# A nanobody against an Actinomycetes acyl carrier protein

A glutamate stands out at one end of the largely hydrophobic helical face that this nanobody covers on an acyl carrier protein from Actinomycetes. The site continues across neighbouring loops to a short strand. The structures and binding effects described here may be plausible, but all are computed and none is measured.

Target sequence: MNDSISARVRAIVGRLAKVDREIGGDDRLIEDLGLSSMALVELSVALESEFDLQPVGGDEAPADLATVADLEKLIAAAQSSATPAI

Starting nanobody: QVQLQESGGGLEQPGGSLRLSCATSGVTFRLYLMGWYRQAPGKQRELVATFFFGVFRIYADFVEGRFTISRDNAKNTVYLQMNGLRPEDTAVYYCHAVEYNPEDSEASEYWGQGTQVTVSS

Structure prediction before any mutation:
């Protein structure tokens, strides 16, 4: 199994954006993919389920998110910290 | 029910600044989106900035680094700091939130009443 975080994220984004082309890392969620507010919520729910993420608390520093690649980086960072060894 | 109350709009000069506030109450589950849209006369309502997926911020391209979305969780308030104002920023600004109910997989969208921002030409 060679699925990457990128491949899994882009599969979800592609399903929600309903574009008939490949999703690239430089695609902007709003301006290029046209995701509505409701699609952004569906994206959040799908990502939480796919990657077993918890909602981030308000104490963490905000991060800007514009592109699919930005989203992939944030998920990769969250996964490396979400399962500590014990 | 989620309730959103905006304040902070007004008249400003080009290059000036305003800070919008949106107080939130009545949240039962979690807000998956919380932010700002705007609508100028004759135009469709458009995203300005929103919190997404926790603490992540999405800005529309036209913001060009001039606006900053922030929040104070102790006050249940979200802010839009607007710097470098231009006449084309003239619009009604709406607070916007989407609450997701995981028990029935339903999202509910809420809008504030709107606050007018006018930037003189």

Numbering is sequential along each chain, not by an antibody scheme. Target residues are always labelled as such, and all others belong to the binder. Initially, CDR1 and CDR3 cover the helix carrying target E48, while CDR2 reaches from that helix to the strand at target A63–L65. Each round modifies the template, the best design so far, and is compared with it.

## CDR2 and the target strand

Round 1 introduces Y59F in CDR2, which is predicted to be neutral. The tyrosine only grazes target E31 and D64, and the phenylalanine rests against target D64. The hydroxyl appears dispensable, and the template is unchanged.

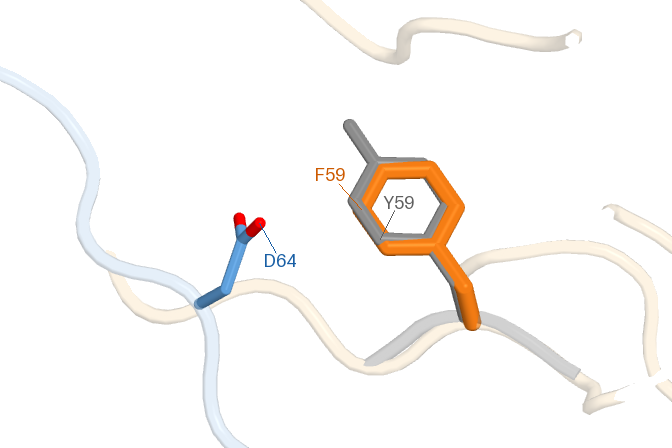
Y59F near target D64, with the old side chain gray, the new one orange and target residues blue, as in all close-ups. These views use one predicted model apiece and draw its polar contacts as dashes; the discussion ignores those that don't recur across predictions.

In round 2, the CDR2 pair F53L and I58A underperforms by a wide margin in silico. Leucine keeps target S44 and E48 but loses target L47 and L53, while alanine keeps target I30 but no longer reaches target L40 and L65. Both replacements remove hydrophobic bulk, a likely cost that cannot be divided between them. Neither is kept.

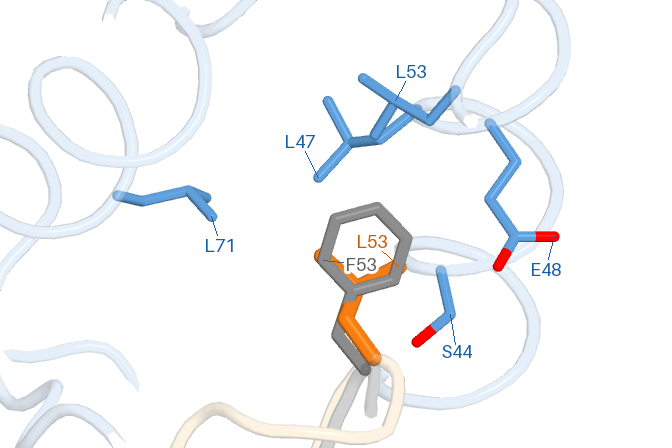
F53L with target S44, L47, E48, L53 and L71.

With R57F in round 3, predicted binding is much weaker. R57 lies against target P62, forms a salt bridge with target D64 and pairs its backbone with target A63 and L65. Phenylalanine retains none of this, and V55 also loses its backbone hydrogen bond to target A63. The aromatic ring seems to unsettle the whole strand pairing, so arginine stays.

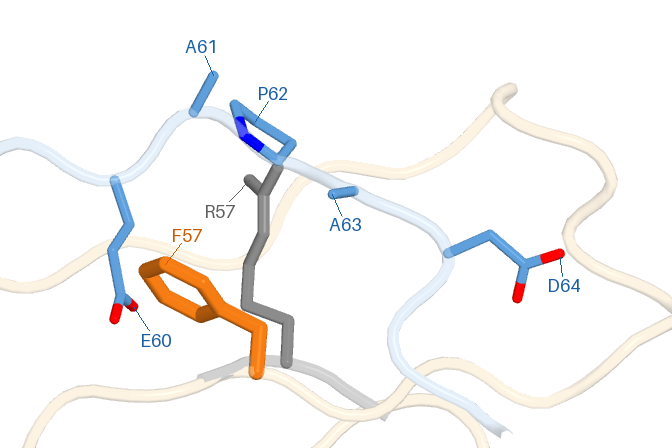
R57F with target E60 through D64.

Round 4 combines R30V in CDR1 with V55S in CDR2 and is predicted to bind better. Position 30 gives up its salt bridge with target E48 and its contact with target P55. Position 55 trades packing on target V56 and P62, and a backbone hydrogen bond, for glancing contacts. Framework D61 fits closer to target R28, but the contacts do not readily explain the gain. Both replacements enter the template.

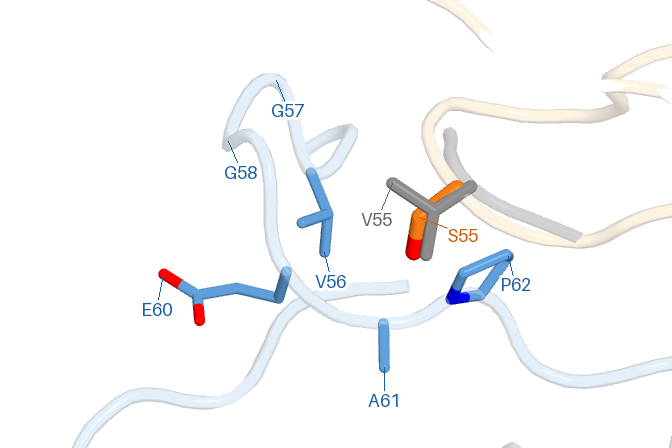
V55S beside target V56, G57, G58, E60, A61 and P62.

The round 5 set, L33T, F53L and R57P, is expected to reduce affinity sharply. In CDR1, threonine keeps only target V41 of the three helix residues that L33 covers, losing target S37 and L40. Leucine 53 still meets target S44 and E48. Proline, lacking both a charge and an amide hydrogen, loses the salt bridge and backbone pairing of R57. Damage at both helix and strand is plausible, and the set is dropped.

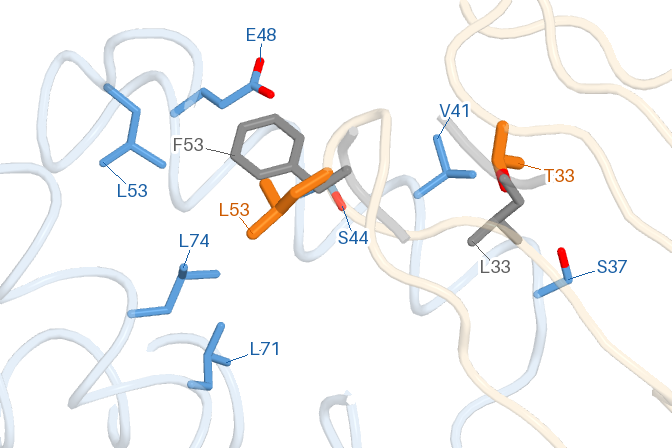
F53L and L33T with target S37, V41, S44, E48, L53, L71 and L74.

Round 6 pairs S55D with R57P, and the design underperforms in silico. Aspartate gains contacts with target G57 and P62 and a hydrogen bond to the backbone of target G58. Proline keeps the backbone bond to target L65 but loses that to target A63, along with the salt bridge. The new loop contacts apparently do not compensate, and the template stands.

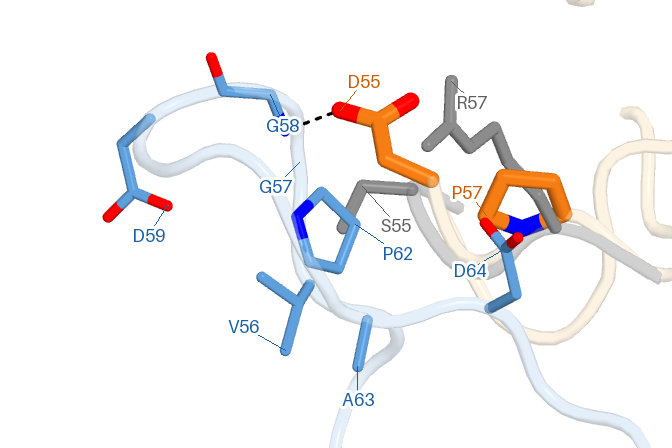
R57P and S55D with target V56 through D59 and P62 through D64.

## Between the helix face and the strand

A107I, the CDR3 replacement of round 7, is predicted to be deleterious. Isoleucine adds target V41 to the contact that alanine makes with target M38. However, V98 loses target M38, and F56 loses target A63. The branched side chain may displace its neighbours more than it fills empty space, so alanine is retained.

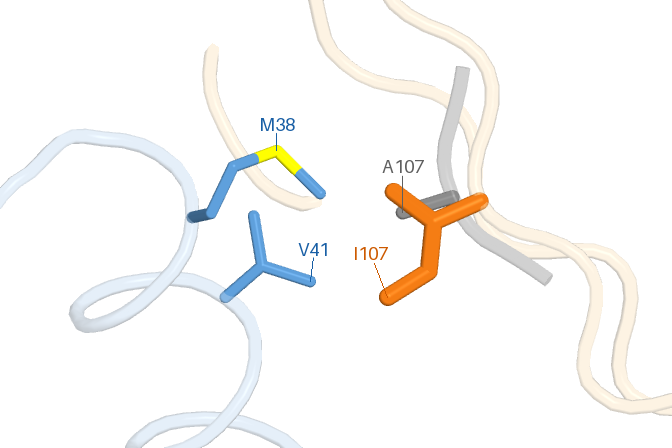
A107I with target M38 and V41.

Round 8 tests R57T, and predicted binding is weaker. Threonine preserves both backbone bonds to the strand and hydrogen-bonds to target D64, but it loses the salt bridge and the contact with target P62. Backbone pairing alone therefore seems insufficient, with arginine's charge and reach adding to it. R57 remains.

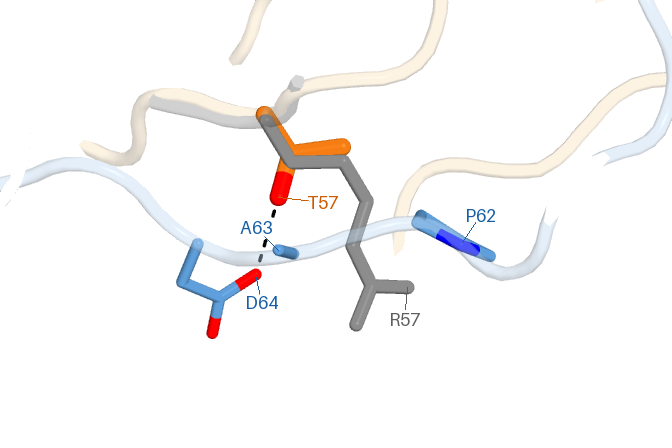
R57T with target P62, A63 and D64.

In round 9, Y32I with I58W is predicted to bind far worse and is discarded. In the template, Y32 of CDR1 spans target V41, S44, V45, E48 and P55 and hydrogen-bonds to target E48, while I58 sits among target I30, L40 and L65. The variant cannot be placed reliably on the target, so its contacts are unknown. Loss of the tyrosine or crowding by tryptophan could be responsible.

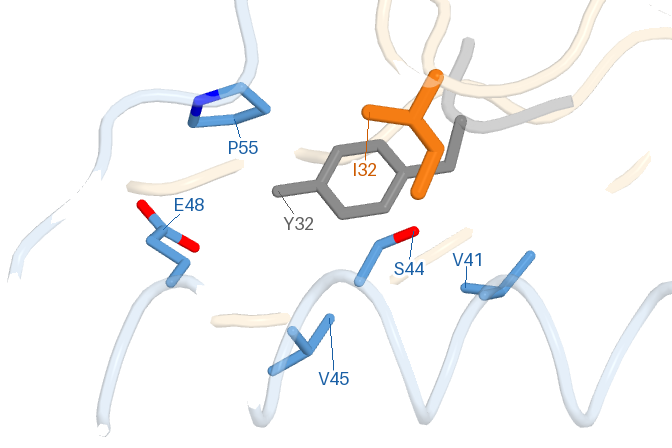
Y32I with target V41, S44, V45, E48 and P55.

Round 10 makes the CDR2 replacement F56H, which is expected to enhance affinity. Histidine keeps the contacts with target A63 and L74, adds target P62 and L65, and hydrogen-bonds to the backbone of target A63. Elsewhere, V30 reaches target V56 and F53 reaches target L74. A ring that both packs and hydrogen-bonds appears to suit this junction of nonpolar side chains and accessible backbone. H56 joins the template.

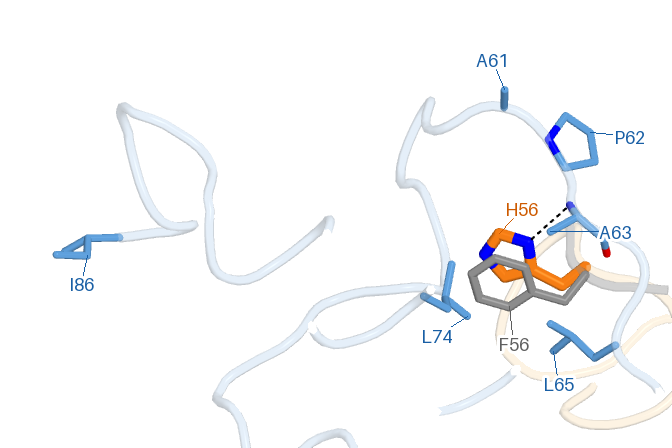
F56H with target A61, P62, A63, L65, L74 and I86.

## The CDR loops along the helix

For round 11, V30P, G54D and A107D together give much weaker predicted binding. Proline loses target V56, which aspartate 54 now touches, and aspartate 107 scarcely reaches target M38. Both new charges lie beside hydrophobic side chains, probably a poor match, and proline may also constrain CDR1. All three are set aside.

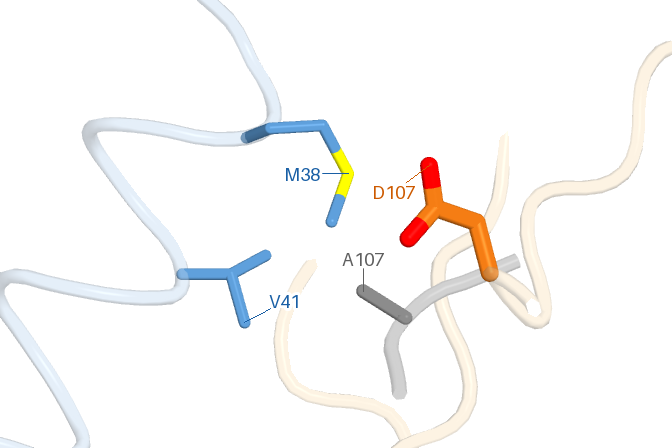
A107D with target M38 and V41.

Round 12 introduces Y32F, L33F and Y100F, and the variant strongly underperforms in silico. Position 32 loses its hydrogen bond to target E48, and both CDR1 positions retain only target V41. In CDR3, F100 meets target V45 just as the tyrosine does. The contacts point to CDR1 as the likelier cause, although no replacement is isolated. The template is unchanged.

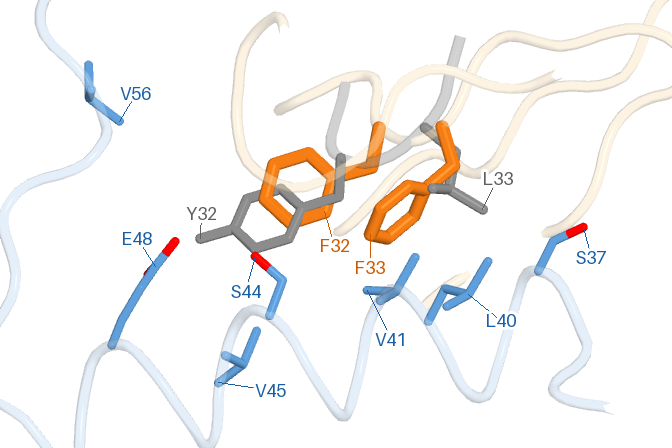
Y32F and L33F with target S37, L40, V41, S44, V45, E48 and V56.

S108G in round 13 leaves predicted binding about the same. Neither residue makes a lasting contact from this CDR3 position, which fits the lack of effect. Serine is kept.

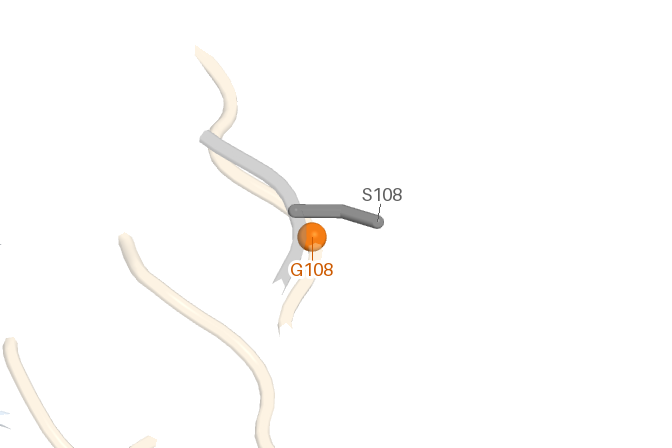
S108G, with no target residue near enough to be drawn.

Round 14 applies Y32G, which is predicted to be highly deleterious. Glycine only brushes target V41, giving up the tyrosine's coverage of the helix and its hydrogen bond to target E48. V30 and F53 lose contacts too, suggesting that a ring at position 32 also supports its neighbours. The replacement is not adopted.

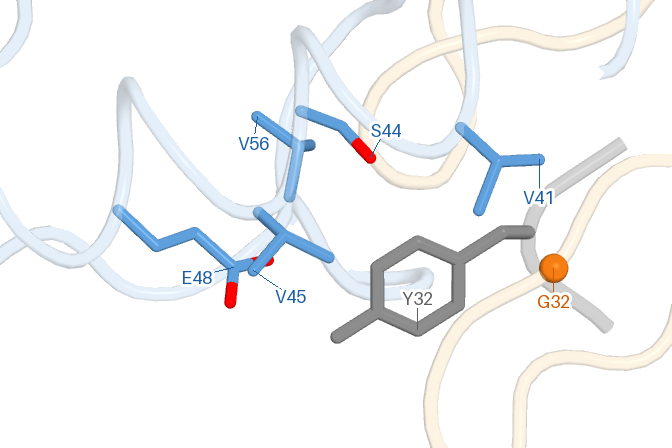
Y32G with target V41, S44, V45, E48 and V56.

In round 15, L33F, F53V and S55T are expected to reduce affinity greatly. Phenylalanine 33 makes no stable contact. Valine 53 keeps target S44 but loses target L47, L53, P55, L74 and I75. Threonine 55 settles against target P62, seemingly a small return for so much lost hydrophobic surface. None is carried forward.

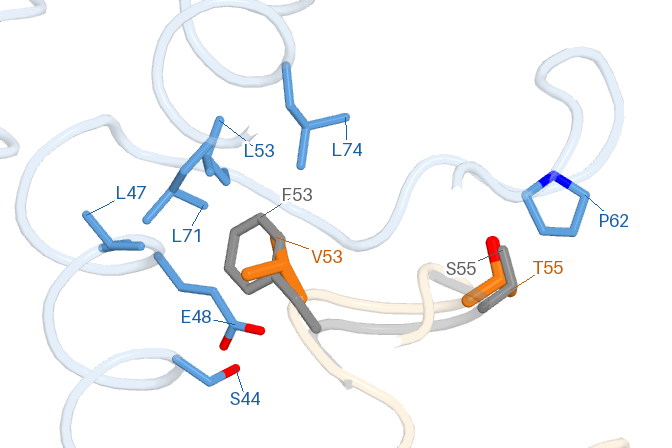
F53V and S55T with target S44, L47, E48, L53, P62, L71 and L74.

## The loop beyond the helix and the hydrophobic patch

Round 16 brings together V30R, Y32H and F53R, and the design outperforms the template in silico. The restored R30 now hydrogen-bonds to the backbone of target V56. H32 contacts target V41, S44 and V56 and hydrogen-bonds to target S44 instead of target E48. R53 forms a salt bridge with target E48 and hydrogen bonds to the side chain of target S44 and the backbones of target S44 and Q54, while lying against target L53 and V56. H56 also gains a hydrogen bond to target E60. This polar network plausibly repays the lost aromatic packing, though the credit belongs to the set. All three enter the template.

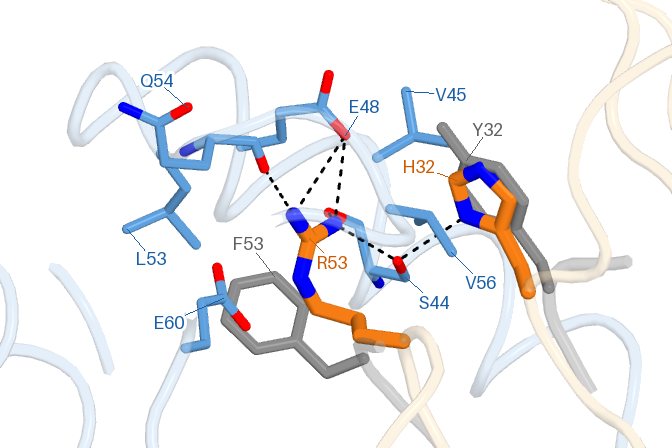
F53R and Y32H with target S44, V45, E48, L53, Q54, V56 and E60.

The round 17 combination of L33P, I58L and Y100Q is predicted to bind much worse. Proline loses target S37 and L40, and glutamine only skims target V41 and V45, which the tyrosine covers. Leucine 58 adds target L65, but R30 detaches from target V56 and H32 from target V41. Proline may distort CDR1 as well as shrink its footprint. The template stands.

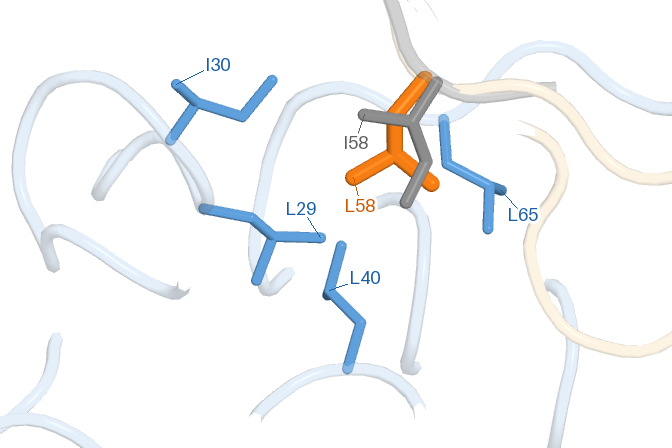
I58L with target L29, I30, L40 and L65.

With L31I, H56F and I58L in round 18, predicted binding is far weaker. Position 31 in CDR1 loses its slight contact with target V56, and position 58 trades target I30 for target L29 and L65. Phenylalanine 56 loses target P62 and the hydrogen bonds to target E60 and A63. The direction agrees with round 10, although the other replacements may add to the cost. None is retained.

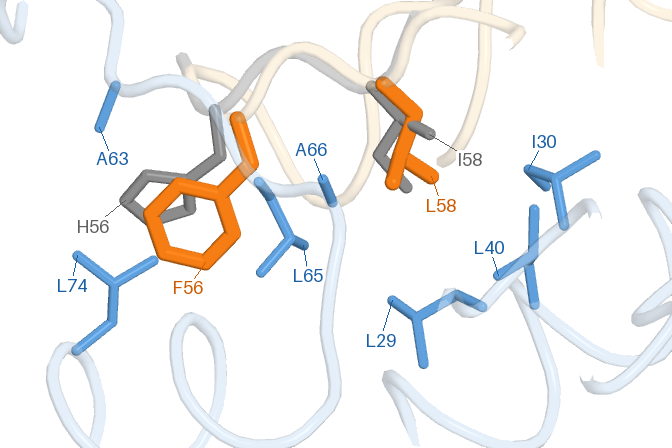
H56F and I58L with target L29, I30, L40, A63, L65, A66 and L74.

Round 19 couples L31S with S55A and is expected to reduce affinity. Serine 31 has no lasting contact, while alanine 55 meets target P62 as the serine does. Nearby, R30 loses its packing against target V56, and H32 loses target V41 and its hydrogen bond to target S44. L31 may help to position CDR1 despite making little contact itself. The pair is dropped.

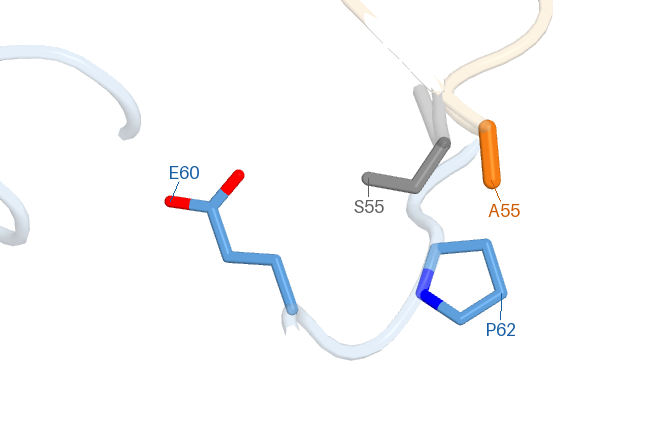
S55A with target E60 and P62.

## The interface as a whole

The best design is that of round 16, carrying Y32H, F53R, V55S and F56H relative to the start. It is predicted to bind far better than the starting nanobody, and its interface is modelled with confidence.

Final nanobody: QVQLQESGGGLEQPGGSLRLSCATSGVTFRLHLMGWYRQAPGKQRELVATFFRGSHRIYADFVEGRFTISRDNAKNTVYLQMNGLRPEDTAVYYCHAVEYNPEDSEASEYWGQGTQVTVSS

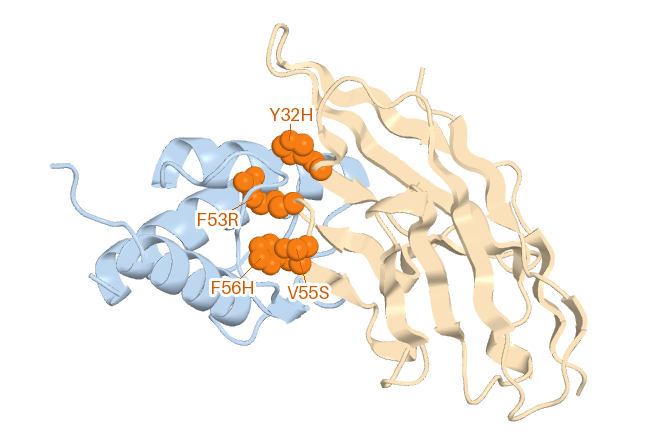
The final complex, with the target pale blue, the binder pale orange and side chains that differ from the start as orange spheres.

The predictions favor a hydrophobic centre with polar anchors on either side. At the centre, L33 covers target S37, L40 and V41, F52 meets target L40, L43 and L65, and I58 meets target I30 and L40. Y100 and a small residue at 107 complete the helix face. The evidence for L33, I58 and Y100 comes only from combined replacements, and F52 is never varied.

At the strand, the predictions favor a hydrogen-bonding ring, histidine, at 56 and arginine at 57, which joins backbone pairing to a salt bridge with target D64. Near target S44, E48 and V56, they favor a polar ring at 32 and a long side chain at 53, with R30, H32 and R53 the best combination tried.

They disfavor removing the ring at 32, replacing R57 and putting isoleucine at 107. Less directly, they argue against short aliphatic residues at 53, proline in CDR1 and acidic groups beside target M38 or V56. The peripheral replacements Y59F and S108G are predicted to matter little.